Side-chain substitutions in a minibinder against a hemerythrin-like protein

The starting design was a 69-residue, four-helix minibinder that lay against helices of its target, a hemerythrin-like domain-containing protein from Myxococcaceae.

Target: MRVASAPPFRKAPLSPAPAASPSSATAALRTAHGTLRHSLIALERCEDAGLVSALRALKPALEQNLAAKDQLYQDSAKAFERAGQPGPAQILRIFEQNMGLVSSSVRGFLASIDSAKDPRSLRDRLPTVVRVLRERMDSEERAVFPLFDRSATL

Starting design: MSKNYTLKEAVERFLENPTRERMQEIYDAKLNTPVSKEEAREASRAVERKTGVPLPDGEDAVEFTRRYL

Folding the sequences together gives this model.
């Protein structure tokens, strides 16, 4: 990402697109998000002694979800570009960039689990981590998945 | 994680020298420090004002994409 020289964002023309049916890809992502939401509730409820184990158990599903979304961002942006719709493609590129930054932060947190000396330090950070993950899932489902669905019709 | 800057510190560093590494520090701070939704959004808007690059969060993300749906 080249922040200092990033191209200026251009507003797309006002042309309403037809609503697209949910694709199998976003249906699978919604299921994964439901599972992750349940895991996050369980993390908030688990005792300090079990927190490191619970975070380790969550890690593969979370990393798989992040990787699957990264692939969809790329594929969907390319589909819009091939279809001559650069506005939606540019939106997806912006979200892809932001998701990369979030993913790197989440992976850093997960990597810190094994070096944590005290589960209380992880417990203190957990509400913020959970909030960030929930907000990302919520905003993606509302703002990004419709674009994924639309790109599947191209 | 490379550094444990507060969100304010990470934003100040980014605005002084806007690099990808310093943008990553902002996202690290959003995850690793106790910040409110409003603080996170204010940081994103400050970065957008400096660079012209939207960093949509939460409801701003929904509004941001409606122009293309």
């Amino acid at each position: 990402m080249r922040v200092a020289s990033a191209p200026p964002f251009r507003k797309a023309p006002l042309s309403p697109a037809p609503a697209a049916s949910p694709s199998s890809a976003t249906a699978a992502l919604r299921t994964a998000h439901g599972t992750l939401r349940h895991s996050l509730i369980a993390l908030e409820r688990c005792e300090d002694a079990g927190l490191v184990s619970a975070l380790r158990a969550l890690k593969p599903a979370l990393e798989q979800n992040l990787a699957a979304k990264d692939q969809l961002y790329q594929d969907s942006a390319k589909a819009f570009e091939r279809a001559g719709q650069p506005g939606p493609a540019q939106i997806l590129r912006i979200f892809e960039q932001n998701m990369g930054l979030v993913s790197s932060s989440v992976r850093g947190f997960l990597a810190s689990i094994d070096s944590a000396k005290d589960p209380r330090s992880l417990r203190d950070r957990l509400p913020t981590v959970v909030r960030v993950l929930r907000e990302r899932m919520d905003s993606e489902e509302r703002a990004v998945f419709p674009l994924f669905d639309r790109s599947a019709t191209l | 994680m490379s550094k444990n800057y507060t969100l304010k510190e990470a934003v100040e560093r980014f605005l002084e020298n806007p690099t990808r590494e310093r943008m990553q520090e902002i996202y690290d701070a959003k995850l690793n420090t106790p910040v409110s939704k409003e603080e996170a959004r204010e940081a994103s808007r400050a970065v957008e004002r400096k660079t012209g690059v939207p960093l949509p969060d939460g409801e701003d993300a929904v509004e941001f994409t409606r122009r293309y749906l």

Binder helix 2 covered target L101, S105 and V132, while helix 4 met target I91, F95 and R142. All structures and binding effects described here came from calculation rather than experiment. Each trial modified the best design so far, called the parent. Substituted positions belong to the binder, and their contact partners to the target.

Trial 1 changed L to F at position 31, which packed on S105, V106, V129 and V132, and A to Q at position 40, which lacked steady contacts. Once these were introduced, the binder was predicted to become much weaker. No reliable pose emerged, leaving the cause open.

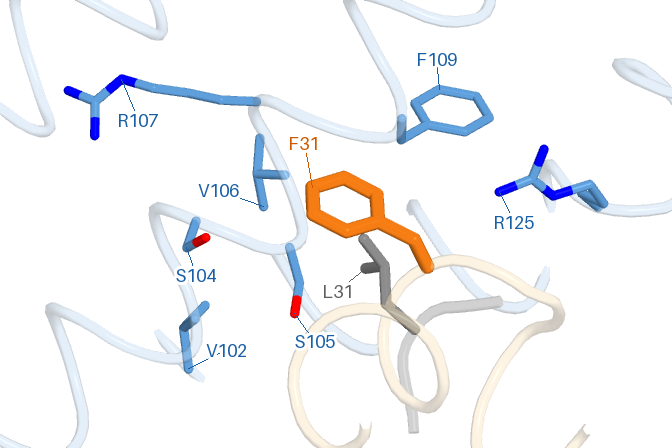
L to F at position 31, overlaid on the parent's pose near target S105, V106 and F109, with the old side chain gray, the new orange and target residues blue. Throughout, dashed lines are the polar contacts of just the one model drawn; a bond that most other predictions lack is treated as absent in the text.

Trial 2 combined L to F at position 31 with K to M at position 30, which grazed T128, R131 and V132. Carrying both, the binder formed a far weaker predicted interaction than the parent. Its placement was uncertain; the shared phenylalanine was a suspect, but had not been tested alone.

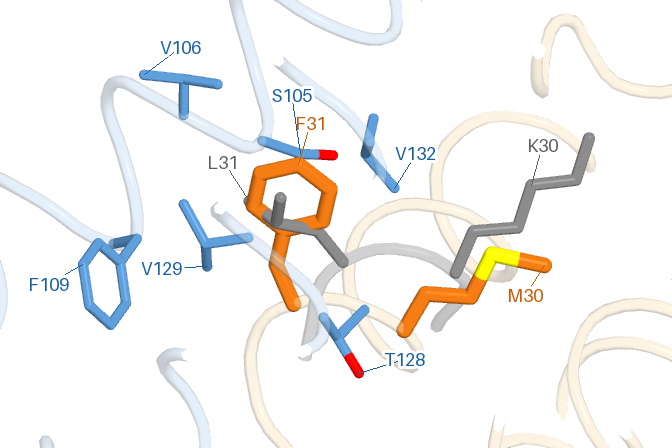
L to F at position 31 and K to M at position 30, near target S105, V106 and V132.

Trial 3 changed M to H at position 1, which touched G108, and P to S at position 56, which packed on F95. Predicted binding suffered severely, and no dependable pose remained. Serine may have offered too little nonpolar surface to the F95 ring.

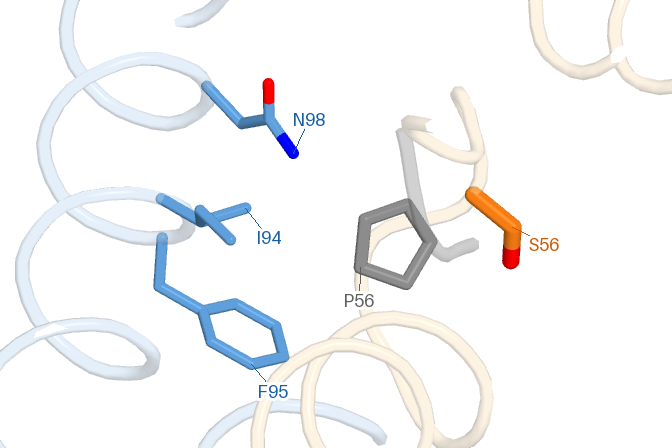
P to S at position 56, overlaid on the parent's pose near target I94, F95 and N98.

Trial 4 changed M to V at position 23, against L101, and Y to D at position 68, which packed on F9, K11, A12 and I91 and hydrogen-bonded to R10 and R150. The variant was predicted to bind far less strongly than the parent. It found no settled position, perhaps because aspartate brought charge to a largely nonpolar contact.

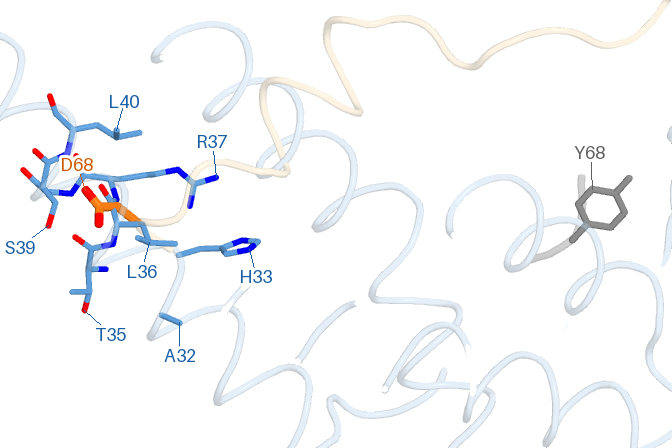
Y to D at position 68, overlaid on the parent's pose with target H33, L36 and R37.

Trial 5 changed Y to L at position 27, which packed on L101 and V102 and hydrogen-bonded to N98 and S105, and L to I at position 55, which brushed N98. The computed verdict was a probable large impairment. No convincing pose resulted; leucine lacked the ring and hydroxyl that plausibly suited this mixed surface.

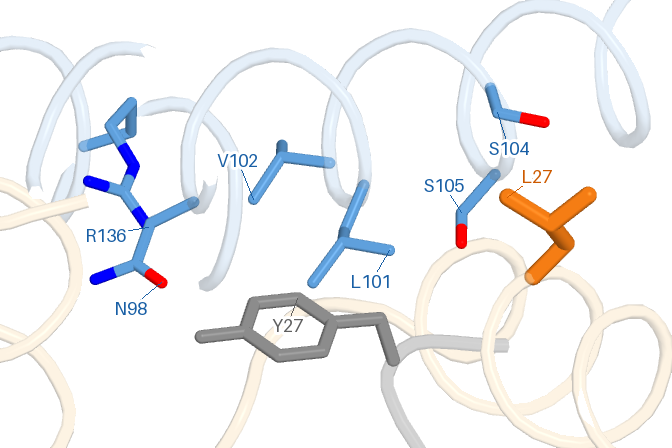
Y to L at position 27, overlaid on the parent's pose near target N98, L101 and V102.

Trial 6 changed Q to K at position 24, which hydrogen-bonded to S105 and the L101 backbone, and E to L at position 59, which formed a salt bridge with R142. With these introduced, the binder became much weaker in prediction. Its placement was unresolved, possibly because both polar pairings were disturbed.

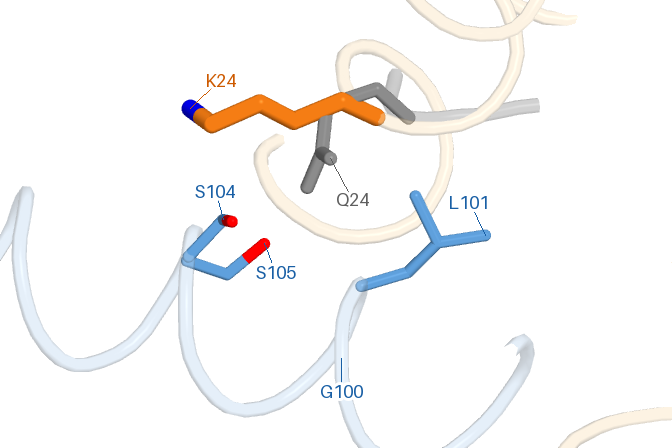
Q to K at position 24, near target L101 and S105.

Trial 7 changed L to F at position 31, beside V129 and V132; P to L at position 56, against F95; and T to V at position 65, which touched F95 and hydrogen-bonded to the A143 backbone. Carrying these, the binder formed a stronger predicted interaction and became the parent. Binder F31 added T128 but left V106, L56 reached N98, and V65 retained its packing without the hydrogen bond. Since phenylalanine had accompanied earlier losses, the more hydrophobic residues around target F95 may have made the difference.

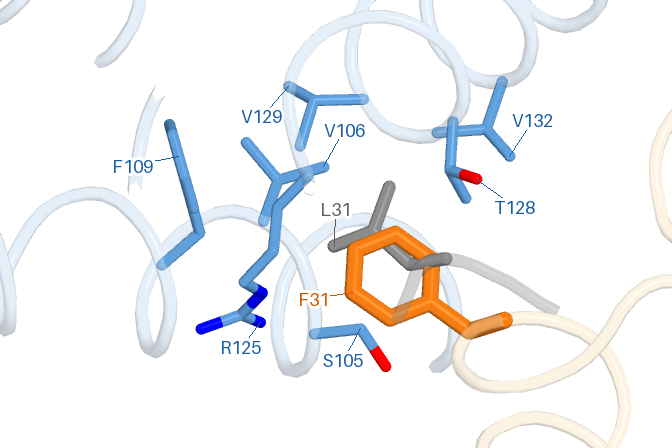
L to F at position 31, among target S105, T128, V129 and V132.

Trial 8 changed Y to L at position 27, against L101, V102 and S105; V to S at position 53, against I94; and V to L at position 65, against F95 and A143. Computed binding suffered greatly, with no trustworthy pose. This second loss involving leucine at position 27 suggested, without proving, that the tyrosine mattered.

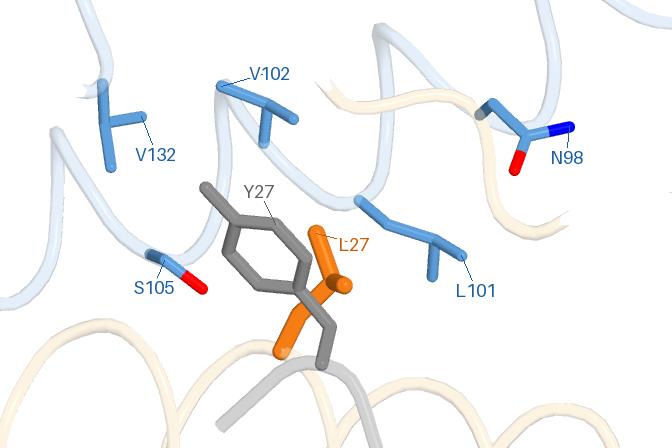
Y to L at position 27, near target L101, V102 and S105.

Trial 9 changed E to A at position 42 and D to E at position 57, neither of which touched the target steadily. The variant was predicted to bind more strongly and replaced the parent. Binder A42 stayed clear, while E57 approached the like-charged E135. These contacts did not explain the gain, although binder R20 newly packed on target L101.

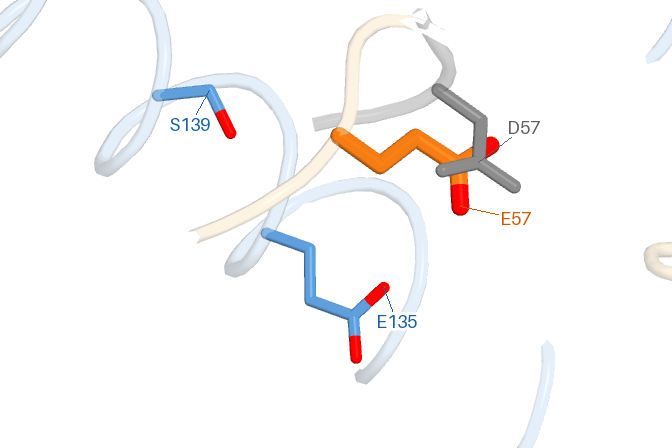
D to E at position 57, near target E135 and S139.

Trial 10 changed R to Q at position 67, which grazed R10, and Y to F at position 68, which packed on P7, F9 and I91. The prediction indicated a probable impairment. Binder Q67 made no steady contact and F68 kept only I91, suggesting a looser hold on the target's N-terminal segment.

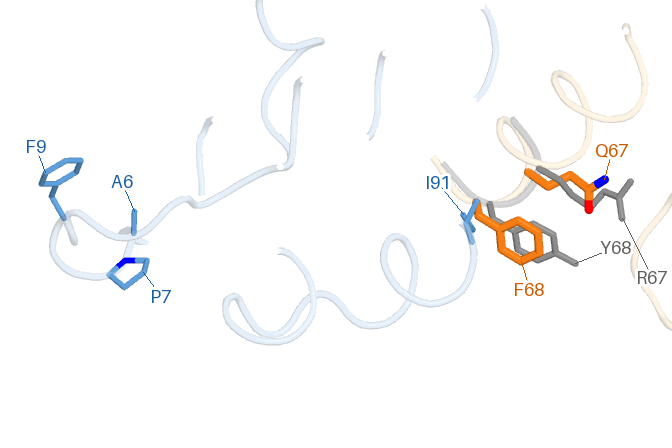
Y to F at position 68 and R to Q at position 67, near target P7, F9 and I91.

Trial 11 changed F to P at position 14, which packed on V3, and P to Q at position 18, which brushed it. Once both were introduced, the binder was expected to be much weaker. No credible pose was found; proline may have disrupted binder helix 1.

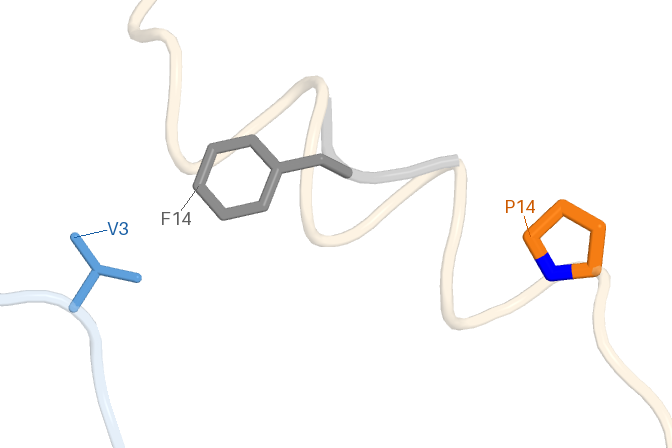
F to P at position 14, overlaid on the parent's pose near target V3.

Trial 12 changed K to E at position 30, which grazed T128 and R131, and F to W at position 64, which packed on I94 and F95. Carrying these, the binder formed a stronger modelled interaction and became the parent. Binder E30 packed on V132, and W64 extended to I91. The larger ring may have covered this hydrophobic patch better, though neither substitution was isolated.

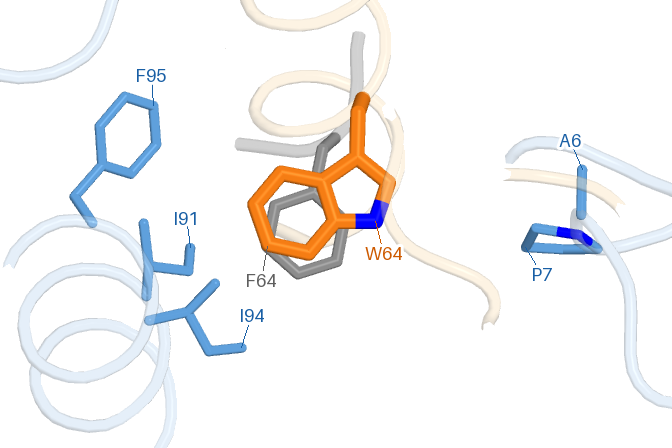
F to W at position 64, beside target I91, I94 and F95.

Trial 13 changed V to A at position 62, against S139 and R142, and L to A at position 69, against P88, I91 and L147. Predicted binding suffered heavily. Binder A62 touched R142 and A143, but A69 only skimmed its neighbours, and binder Y27 lost target N98. Alanine was probably too short to preserve the terminal packing.

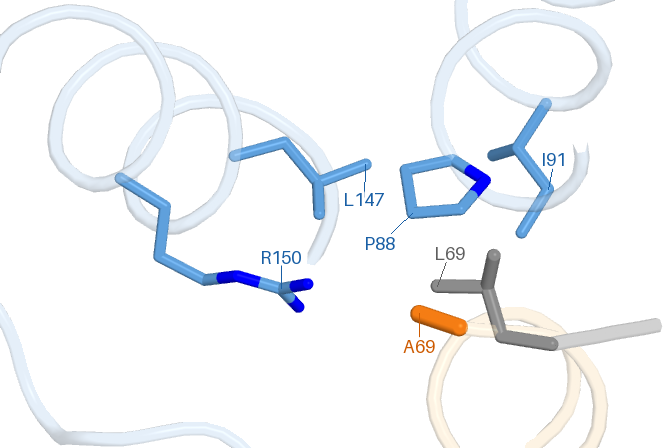
L to A at position 69, near target P88, I91 and L147.

Trial 14 changed Q to L at position 24, which hydrogen-bonded to L101 and S105, and V to Y at position 62, against S139 and R142. The variant was computed to bind far less strongly, without a secure pose. Leucine could not reproduce the amide's hydrogen bonds, and tyrosine may have crowded the interface.

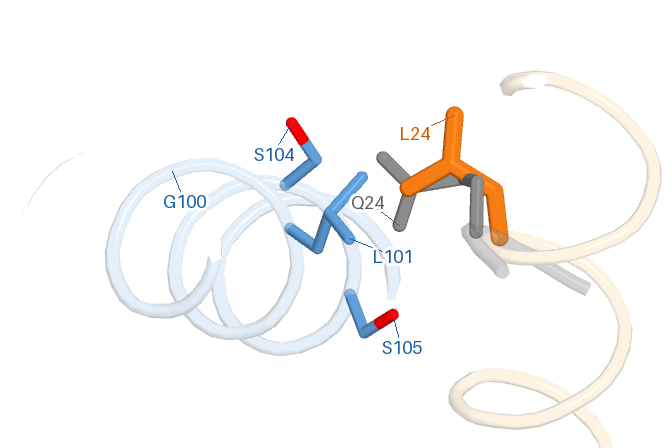
Q to L at position 24, near target L101 and S105.

Trial 15 changed G to Y at position 58, which brushed E135 and S139, and Y to T at position 68, which now packed only on I91. The modelled effect was a probable impairment. Binder Y58 packed on E135 and T68 kept I91, but hydrogen bonds to target N98 and R125 disappeared. Replacing the flexible loop glycine may have shifted the binder.

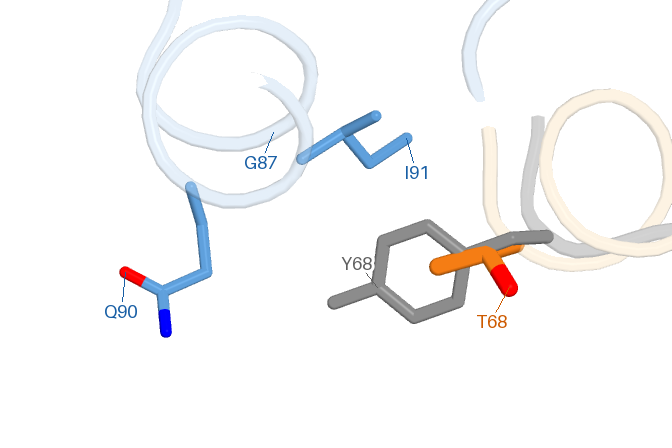
Y to T at position 68, near target Q90 and I91.

Trial 16 changed F to L at position 31, now packed among S105, V106, F109, V129, V132 and L133, and E to M at position 59, the salt-bridge partner of R142. With both introduced, the binder became much weaker in prediction and had no reliable pose. Because leucine had served in the starting design, the missing acid was a plausible contributor, alongside reduced packing.

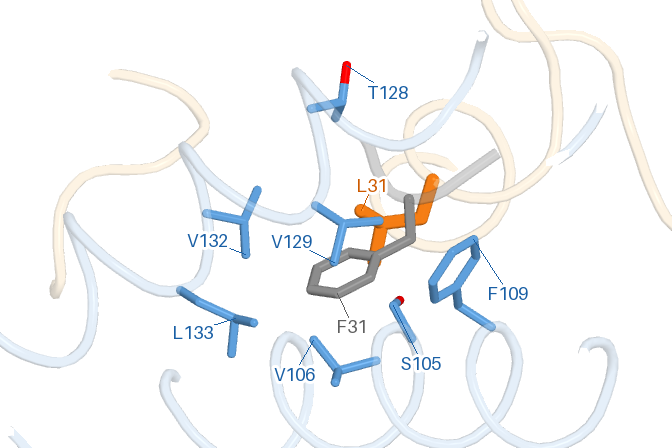
F to L at position 31, among target V106, F109, V129 and L133.

Trial 17 changed A to Q at position 40, which grazed R131, and Y to V at position 68, against I91. Carrying these, the binder formed a stronger predicted interaction, and both were retained. Binder Q40 hydrogen-bonded to R131 and E135, V68 kept I91, and binder K37 regained its salt bridge with E135. The amide plausibly suited both charges, although its presence in trial 1 showed that it did not guarantee a gain.

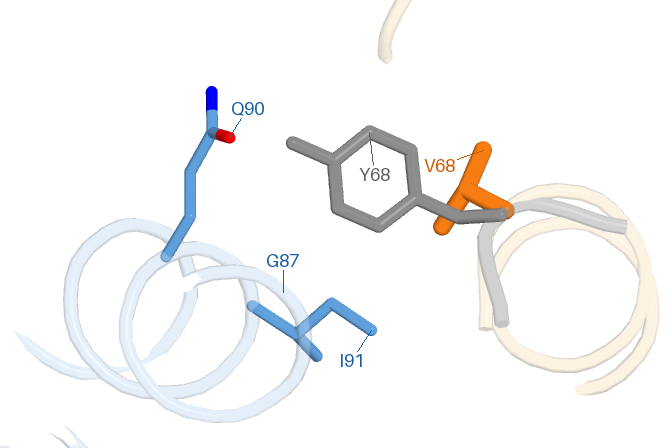
Y to V at position 68, near target Q90 and I91.

The best design combined the substitutions of trials 7, 9, 12 and 17. It had a confidently modelled interface and was predicted to bind far better than the starting design.

Final design: MSKNYTLKEAVERFLENPTRERMQEIYDAEFNTPVSKEEQRAASRAVERKTGVPLLEGEDAVEWVRRVL

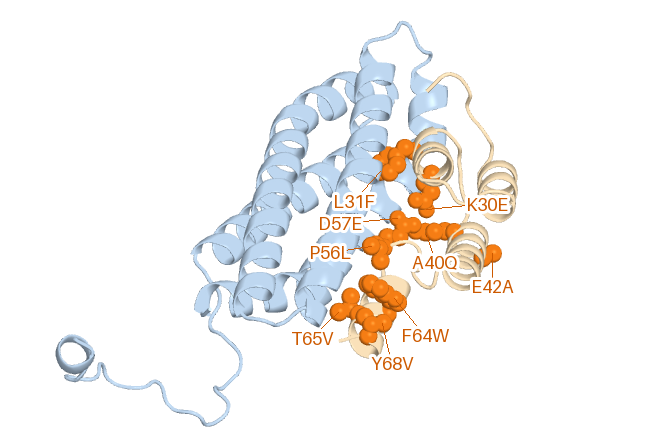
The final complex, with the target pale blue, the binder pale orange and side chains differing from the start as orange spheres.

Although grouped substitutions left individual contributions uncertain, the predictions favored hydrophobic coverage of two regions. On binder helix 2, aromatic Y27 covered target L101 and V102, and F31 sat among target V106, F109, V129 and V132. Binder L56, W64, V65 and L69 covered the surface around target I91, I94, F95 and L147. Binder position 68 could be small and nonpolar in the later design.

Around this packing, the predictions favored matched polar groups: an amide at binder position 24 for target L101 and S105, another at 40 for target R131 and E135, a base at 37 for E135, and an acid at 59 for R142. They argued against removing the ring at binder position 27, replacing the amide at 24 or the acid at 59, shortening 69, placing serine or aspartate on nonpolar contacts, and putting proline within helix 1.